How does a binder grip a surface where oily side chains lie among charges and hydrogen-bonding groups? Covering the oily parts is generally favorable, but any polar group cut off from water needs a new partner. That is the problem at this site on a STAS/SEC14 domain-containing protein from Flavobacteriales, and the binder is a nanobody. Every structure and effect on binding described here is inferred by computation, and none is measured.

Target: MSNLLTFPFGKVTVHDNYIIVVMNEGIVVTPDFNSVLEDIAKTYFSNKAFVYITHRINSYSVDPNIYFKTSQITNLKGFAVVTGDKLYRDNVALEKTFFSKPFKSFAQLNKAIDWANNLLESN

Starting nanobody: QVQLVESGGGLVQPGGSLRLSCVDSRSTFSYDLMNWYRQAPGKERELVAALNIYGITGYADSVKGRFTISRDNAKNTVYLQMRDLKPEDTAVYYCNLTDNDDPRLNPWGQGTQVTVSS

Predicted complex (target, then binder):
């Protein structure tokens, strides 16, 4: 079952084991995004783990220091970036050095979803 | 195979200080971050400090200003300097590194116990 949540910064689709986030064009991701993500983690994943998938369709800015706060969400087990045809890949190498849990980029959304499910099933 | 080994824990009174050490005996592996976690009895393991390959640090709000993460590359050692310790800091402290190329190779060490009691 999935739920679509709409915010000023973009859209979040909540699935059983992961969320898909699409940020709006030109947004600057600020610290108050972590509060929204914390609420989603508590509301939809209170007794289970999940993976964050960002689908970078649009251009936007992230202060990578926010990833440490994101890492503190205990039931968040990984972070996937889907860049499509490589237009937005160049920031991923820097961003991964700020996130304390698994962080991986993909060209295709279905590959990120497969990774998310495998990460949560790993022994 | 090489693992992270934590040391430096102990019993300390409130307001006291400890310096934890984490020795990385892996030879020349690249990693993205070195992290300190802690786990109190009956609680989930929580991230308290991180240091990335560029020397940039992050801290949990509960320890900011009191804990300092640092690295001695010559010794392959990461430190957690803890000052002004409080009873709520009582936990087993673990170091862990983040290697995003193979997250299944990021094993936990045995941890080191820190106990803060009056």
């Amino acid at each position: 079952m999935s739920n679509l949540l709409t915010f000023p910064f973009g859209k979040v689709t909540v699935h059983d084991n992961y969320i898909i986030v699409v940020m709006n064009e030109g947004i600057v991701v600020t610290p108050d995004f972590n509060s929204v993500l914390e609420d989603i983690a508590k509301t939809y994943f209170s007794n289970k783990a999940f993976v964050y998938i960002t689908h970078r369709i649009n251009s936007y800015s992230v202060d990578p220091n926010i990833y440490f706060k994101t890492s503190q969400i205990t039931n968040l087990k990984g972070f996937a970036v889907v860049t499509g045809d490589k237009l937005y890949r160049d920031n991923v190498a820097l961003e991964k050095t700020f996130f304390s849990k698994p962080f991986k980029s993909f060209a295709q959304l279905n590959k990120a979803i497969d990774w998310a499910n495998n990460l949560l099933e790993s022994n | 195979q090489v693992q992270l080994v934590e040391s430096g824990g102990g019993l300390v009174q409130p307001g006291g200080s400890l310096r934890l050490s984490c020795v990385d005996s892996r030879s020349t592996f690249s990693y993205d971050l070195m992290n300190w976690y802690r786990q109190a009895p009956g609680k989930e393991r929580e991230l308290v400090a991180a240091l990335n390959i560029y020397g940039i640090t992050g801290y949990a709000d509960s320890v900011k200003g009191r804990f300092t993460i640092s690295r001695d590359n010559a010794k392959n050692t990461v430190y957690l300097q803890m000052r002004d310790l409080k009873p709520e800091d009582t936990a087993v402290y673990y170091c862990n590194l983040t290697d995003n190329d193979d997250p299944r190779l990021n094993p936990w060490g045995q941890g080191t116990q820190v106990t803060v009691s009056s």

Numbering runs sequentially along each chain, not by an antibody scheme. All mutations are in the binder, whose variable loops are CDR1, CDR2 and CDR3. Each candidate is made from, and compared with, the parent: the best design so far.

## Candidate 1

What happens with p.Tyr59Leu in CDR2 and p.Asp101Ile in CDR3?

Result: The candidate scores below the parent and is dropped. Binder Tyr59 only grazes target Phe68 and Gln72, and binder Asp101 grazes target Lys96. With both replaced by aliphatic residues, the nanobody cannot be placed reliably. Such faint contacts do not explain the loss.

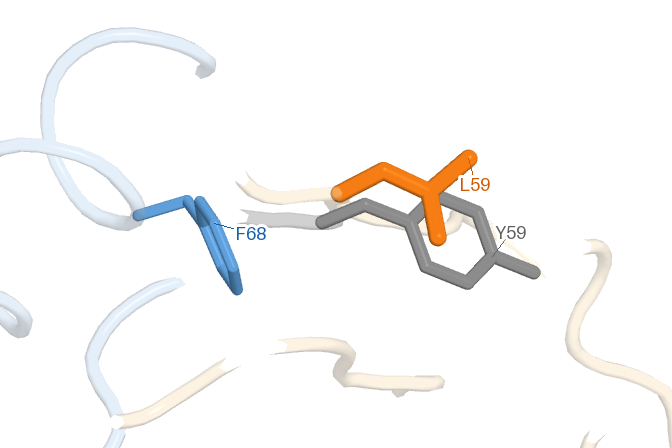
The p.Tyr59Leu mutation near target Phe68, with the old side chain gray, the new one orange and the target blue. Only one of the repeated predictions is pictured each time, with dashes for its possible hydrogen bonds; the discussion ignores those that don't recur across predictions.

## Candidate 2

How does p.Leu33His in CDR1 fare?

Result: It scores far below the parent, so leucine stays. Binder Leu33 rests against target Thr97, Phe98 and Phe99, whereas the histidine version has no dependable modelled position. A polar ring probably suits this largely oily patch poorly.

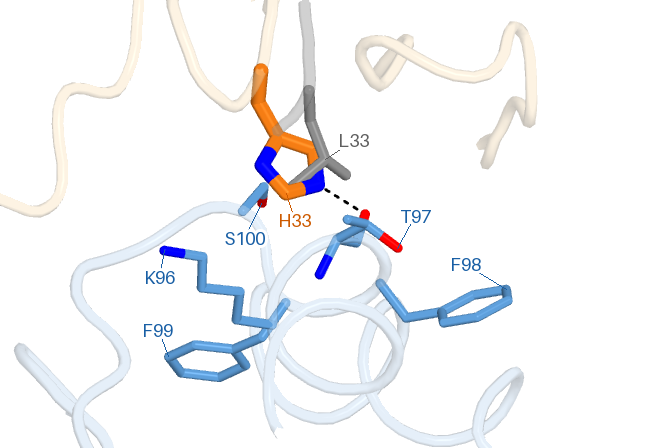
The p.Leu33His mutation beside target residues Lys96 through Ser100.

## Candidate 3

What about p.Asp32Ser in CDR1 together with p.Pro103His in CDR3?

Result: The pair scores far below the parent, and neither is kept. In the parent, Asp32 lies against target Lys96 and Thr97, and Pro103 against target Pro102. The new arrangement is uncertain. Losing a negative charge near lysine could matter, as could losing proline's stiffness.

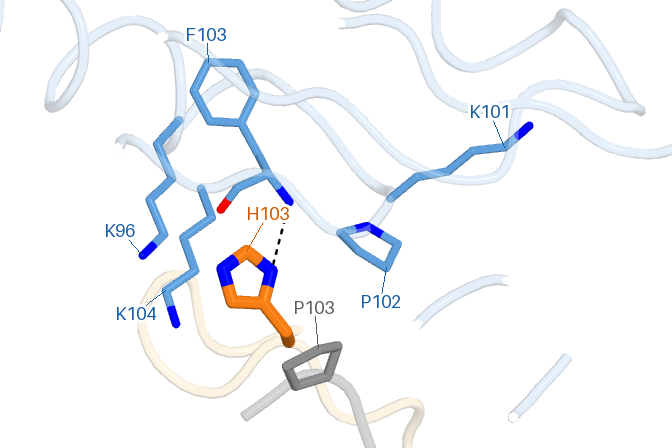
The p.Pro103His mutation with target Lys101, Pro102 and Phe103.

## Candidate 4

Where do p.Leu33Ile in CDR1 and p.Asn100His in CDR3 lead?

Result: Scoring above the parent, this candidate takes its place. Binder Ile33 keeps leucine's contacts with target Thr97, Phe98 and Phe99. Binder Asn100 hydrogen-bonds to the target backbone at Lys96 and Phe103; His100 does so at Lys96, Phe99 and Lys101, while still lying against Lys96, Pro102 and Phe103. Binder Leu47 loses touch with target Ser100. Histidine may fit this backbone better, but the mutations arrive together, so neither can claim the gain.

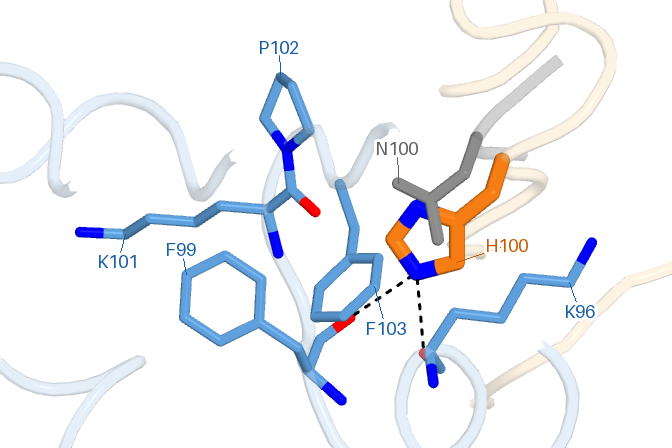
The p.Asn100His mutation among target Lys96, Phe99, Lys101, Pro102 and Phe103.

## Candidate 5

What follows from p.Gly58Leu in CDR2 and p.His100Glu in CDR3?

Result: This one scores far below the parent and is discarded. Binder Gly58 only brushes target Phe68, while binder His100 bonds to the target backbone. No trustworthy complex emerges after the change. Charged glutamate cannot donate hydrogen bonds as histidine can, and leucine may crowd the interface; either could be responsible.

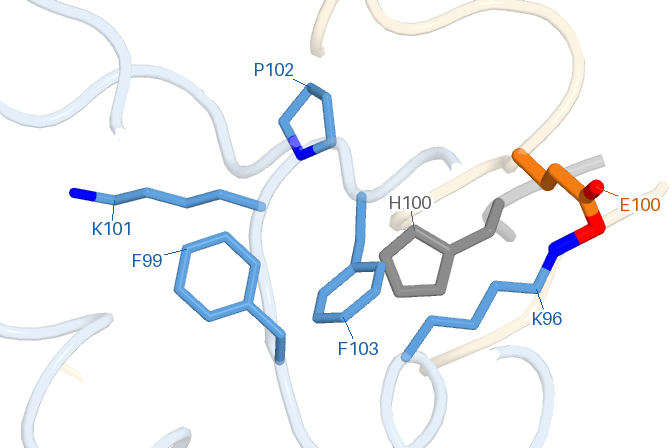
The p.His100Glu mutation with target Lys96, Phe99 and Lys101 through Phe103.

## Candidate 6

What does p.Gly58Asn in CDR2 do?

Result: It scores above the parent and is carried forward. Where glycine hardly reaches the target, Asn58 settles against target Phe68 and hydrogen-bonds to target Asn65, both helical residues. These additions apparently outweigh two losses: binder Leu47's contact with target Ser71, and binder His100's bond to the backbone of target Lys101.

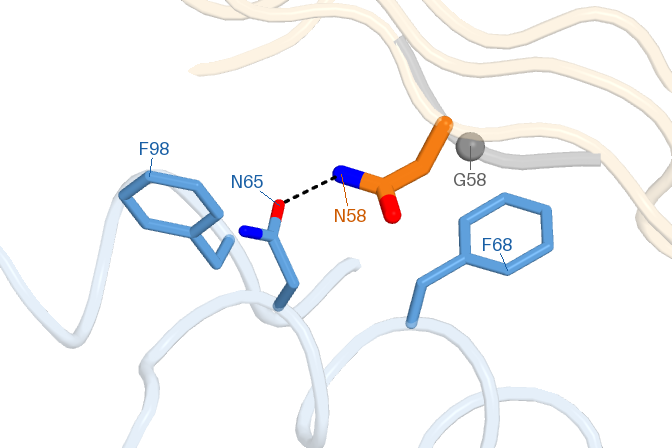
The p.Gly58Asn mutation beside target Asn65, Phe68 and Phe98.

## Candidate 7

How do p.Tyr54Met and p.Asn58Asp, both in CDR2, compare?

Result: Together they score below the parent, which stands. Binder Met54 keeps tyrosine's contact with target Leu94 but trades Thr97 for Phe98. Binder Asp58 stays against target Phe68, exchanging the Asn65 hydrogen bond for a salt bridge to target Lys69. Target Phe68 also gains binder Asn52 and loses binder Leu47, and a backbone hydrogen bond joins binder Tyr59 to target Lys69. A new salt bridge, then, need not repay what is given up.

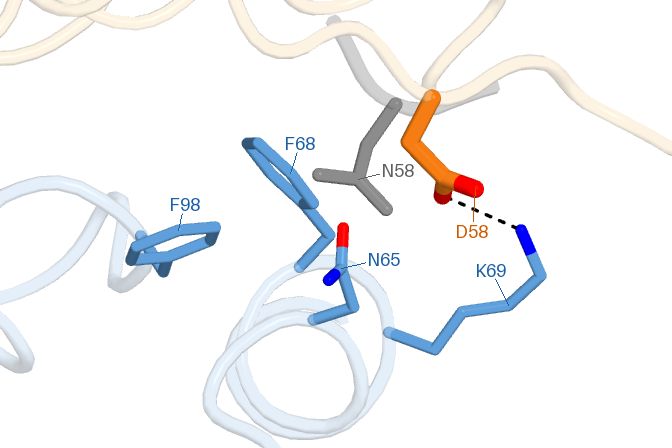
The p.Asn58Asp mutation with target Asn65, Phe68, Lys69 and Phe98.

## Candidate 8

What comes of p.Asn52Tyr in CDR2 with p.His100Leu in CDR3?

Result: The combination scores far below the parent and is set aside. Binder Asn52 hydrogen-bonds to both the side chain and backbone of target Thr97, and binder His100 to the backbone of target Lys96 and Phe99. The mutant's placement is unresolved. Leucine's side chain cannot make such bonds and tyrosine may be too bulky, though their effects cannot be separated.

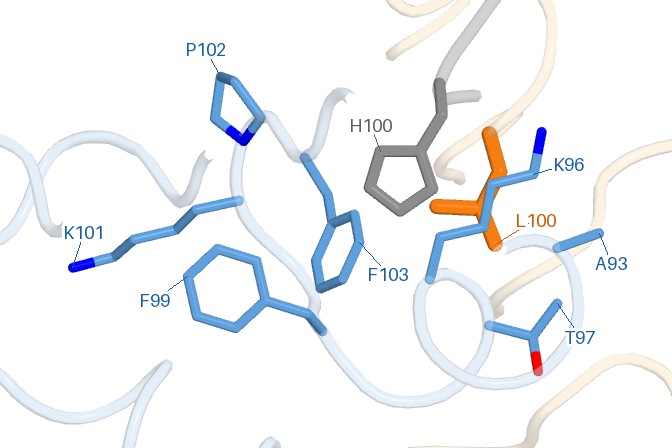
The p.His100Leu variant laid onto the parent's pose, near target Lys96, Phe99, Pro102 and Phe103.

## Candidate 9

And p.Asp32Ser in CDR1 on its own?

Result: It scores far below the parent, so aspartate remains. Binder Asp32 by now only skims target Lys96 and Thr97, yet with Ser32, which finds no lasting contact, the nanobody sits differently. Direct contacts hardly explain this. Aspartate may shape the loop or attract the lysine from a distance.

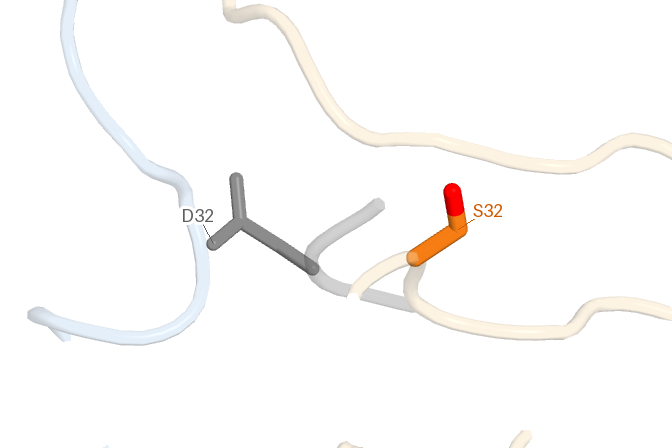
The p.Asp32Ser mutation, with the parent laid onto the new pose and no target residue close enough to draw.

## Candidate 10

What is the effect of p.Asn35Gln in CDR1 and p.Tyr59Trp in CDR2?

Result: The design scores far below the parent and goes no further. Binder Gln35 preserves asparagine's hydrogen bond to target Ser100, while Trp59 loses tyrosine's faint touch on target Phe68. Elsewhere, binder Asn52 and Thr98 lose their bonds to the target backbone at Thr97 and Ser100, and binder Asp61 loses its salt bridge to target Lys69. The larger side chains may nudge the interface out of register.

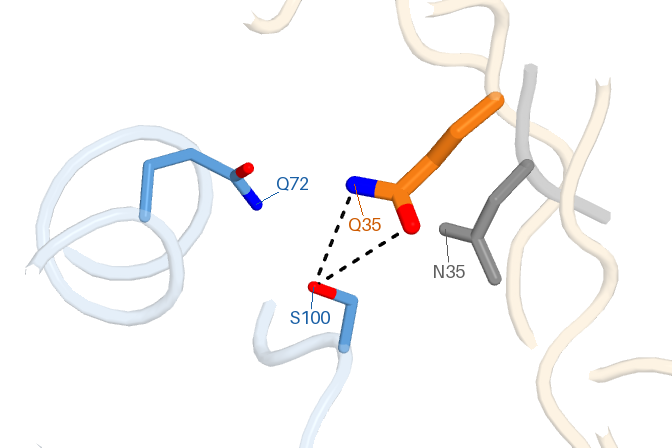
The p.Asn35Gln mutation near target Gln72 and Ser100.

## Candidate 11

Where does p.Ile33Val in CDR1 land?

Result: It scores about level with the parent, which keeps Ile33. The shorter valine holds on to target Thr97 but lets go of Phe98 and Phe99. Meanwhile, binder framework residues Glu44 and Leu47 pick up target Thr74 and Ser71, respectively, perhaps compensating.

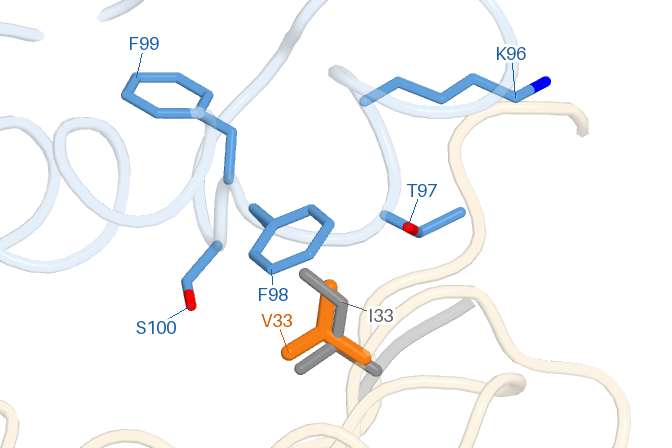
The p.Ile33Val mutation beside target residues Lys96 through Ser100.

## Candidate 12

What do p.Ile53Lys in CDR2 and p.Leu105Asp in CDR3 do?

Result: The pair scores above the parent, and both are kept. Binder Lys53 leans on target Thr97, which isoleucine scarcely reaches, and binder Glu44 gains contact with target Thr74. Binder position 105 has no stable partner before or after. Added packing may help, as may replacing oily side chains with water-friendly ones, but neither mutation is tested alone.

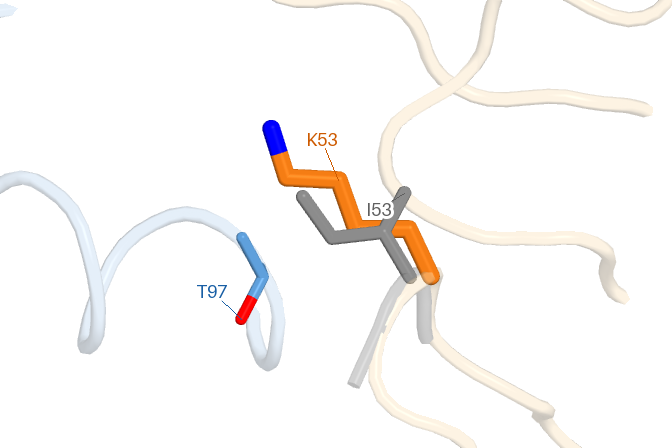
The p.Ile53Lys mutation next to target Thr97.

## Candidate 13

How does the design respond to p.Thr57Ala and p.Asn58Gly in CDR2?

Result: It scores far below the parent and is rejected. Binder position 57 makes no persistent contact either way. Gly58 gives up the bond to target Asn65 and most contact with Phe68. Binder Glu44 also loses a hydrogen bond to target Thr74, and binder Lys53 leaves target Thr97. This agrees with the earlier gain from Asn58, although Ala57 may contribute.

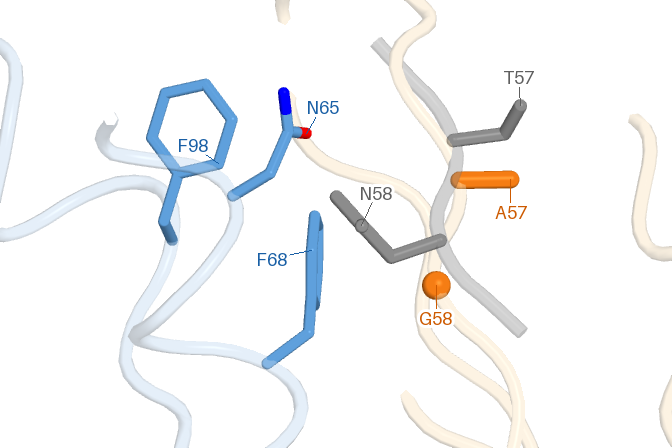
The p.Asn58Gly and p.Thr57Ala mutations with target Asn65, Phe68 and Phe98.

## Candidate 14

What happens with p.Ile33Met in CDR1 and p.Asn58Met in CDR2?

Result: The methionines score below the parent, and neither is retained. Binder Met33 adds target Ser100 to isoleucine's contacts, and that serine's hydrogen bond switches from binder Asn35 to binder Tyr37. Binder Met58 touches target Phe68 and Phe98 but lacks the bond to Asn65. Broader packing seems not to replace well-placed polar contacts.

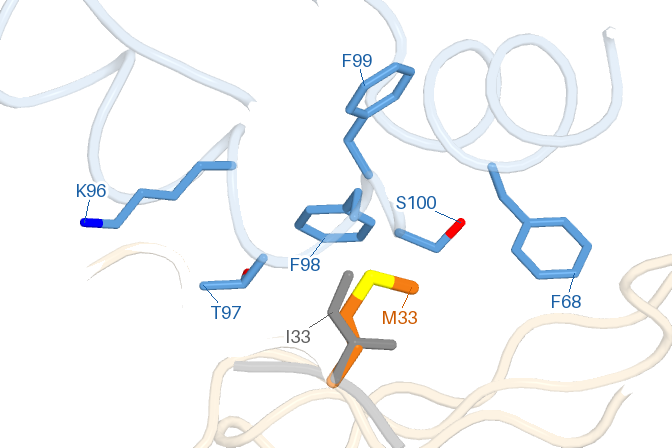
The p.Ile33Met mutation with target Phe68 and Lys96 through Ser100.

## Candidate 15

How does p.Thr98Val in CDR3 compare?

Result: Candidate and parent score about the same, and threonine stays. Binder Thr98 sits against target Ser100 and hydrogen-bonds to its backbone. Valine, similar in shape but without the hydroxyl, makes only glancing contact. Perhaps that bond barely repays the cost of taking the hydroxyl out of water.

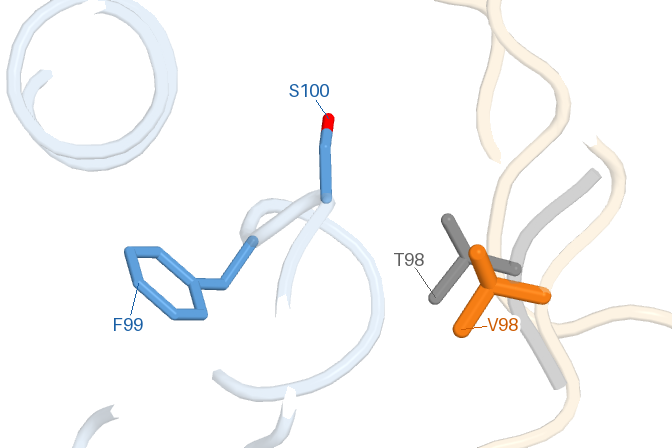
The p.Thr98Val mutation near target Phe99 and Ser100.

## What does this target want?

The best design is candidate 12, which scores far above the start and has a confidently predicted interface. It carries p.Leu33Ile, p.Ile53Lys, p.Gly58Asn, p.Asn100His and p.Leu105Asp.

Final nanobody: QVQLVESGGGLVQPGGSLRLSCVDSRSTFSYDIMNWYRQAPGKERELVAALNKYGITNYADSVKGRFTISRDNAKNTVYLQMRDLKPEDTAVYYCNLTDHDDPRDNPWGQGTQVTVSS

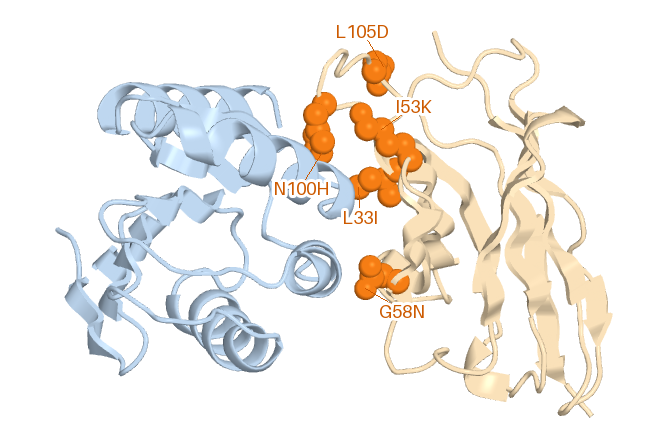
The final complex, with the target pale blue, the binder pale orange and side chains that differ from the start as orange spheres.

The predictions favor oily packing combined with precisely placed hydrogen bonds. Binder position 33 suits a branched aliphatic residue facing target Thr97, Phe98 and Phe99, with isoleucine and valine about equal. Binder Leu47 and Ala50 cover target Phe68, while binder Tyr54 and Ile56 cover target Leu94 and Phe98.

Among polar residues, the clearest case is binder Asn58, reaching target Asn65. The favored design also uses Asn52 for target Thr97, Asn35 for target Ser100 and His100 for the target backbone, although none is tested alone. Binder Asp61 and Asp101 pair with target Lys69 and Lys96. The predictions also favor keeping binder Asp32 and taking Lys53 and Asp105 together, whereas the hydroxyl of binder Thr98 appears dispensable.

In the binder, the predictions argue against histidine at 33, serine at 32 and glycine at 58. Less certainly, because the evidence comes from paired mutations, they disfavor side chains that cannot donate a hydrogen bond at 100 and extra bulk at 35, 52 or 59.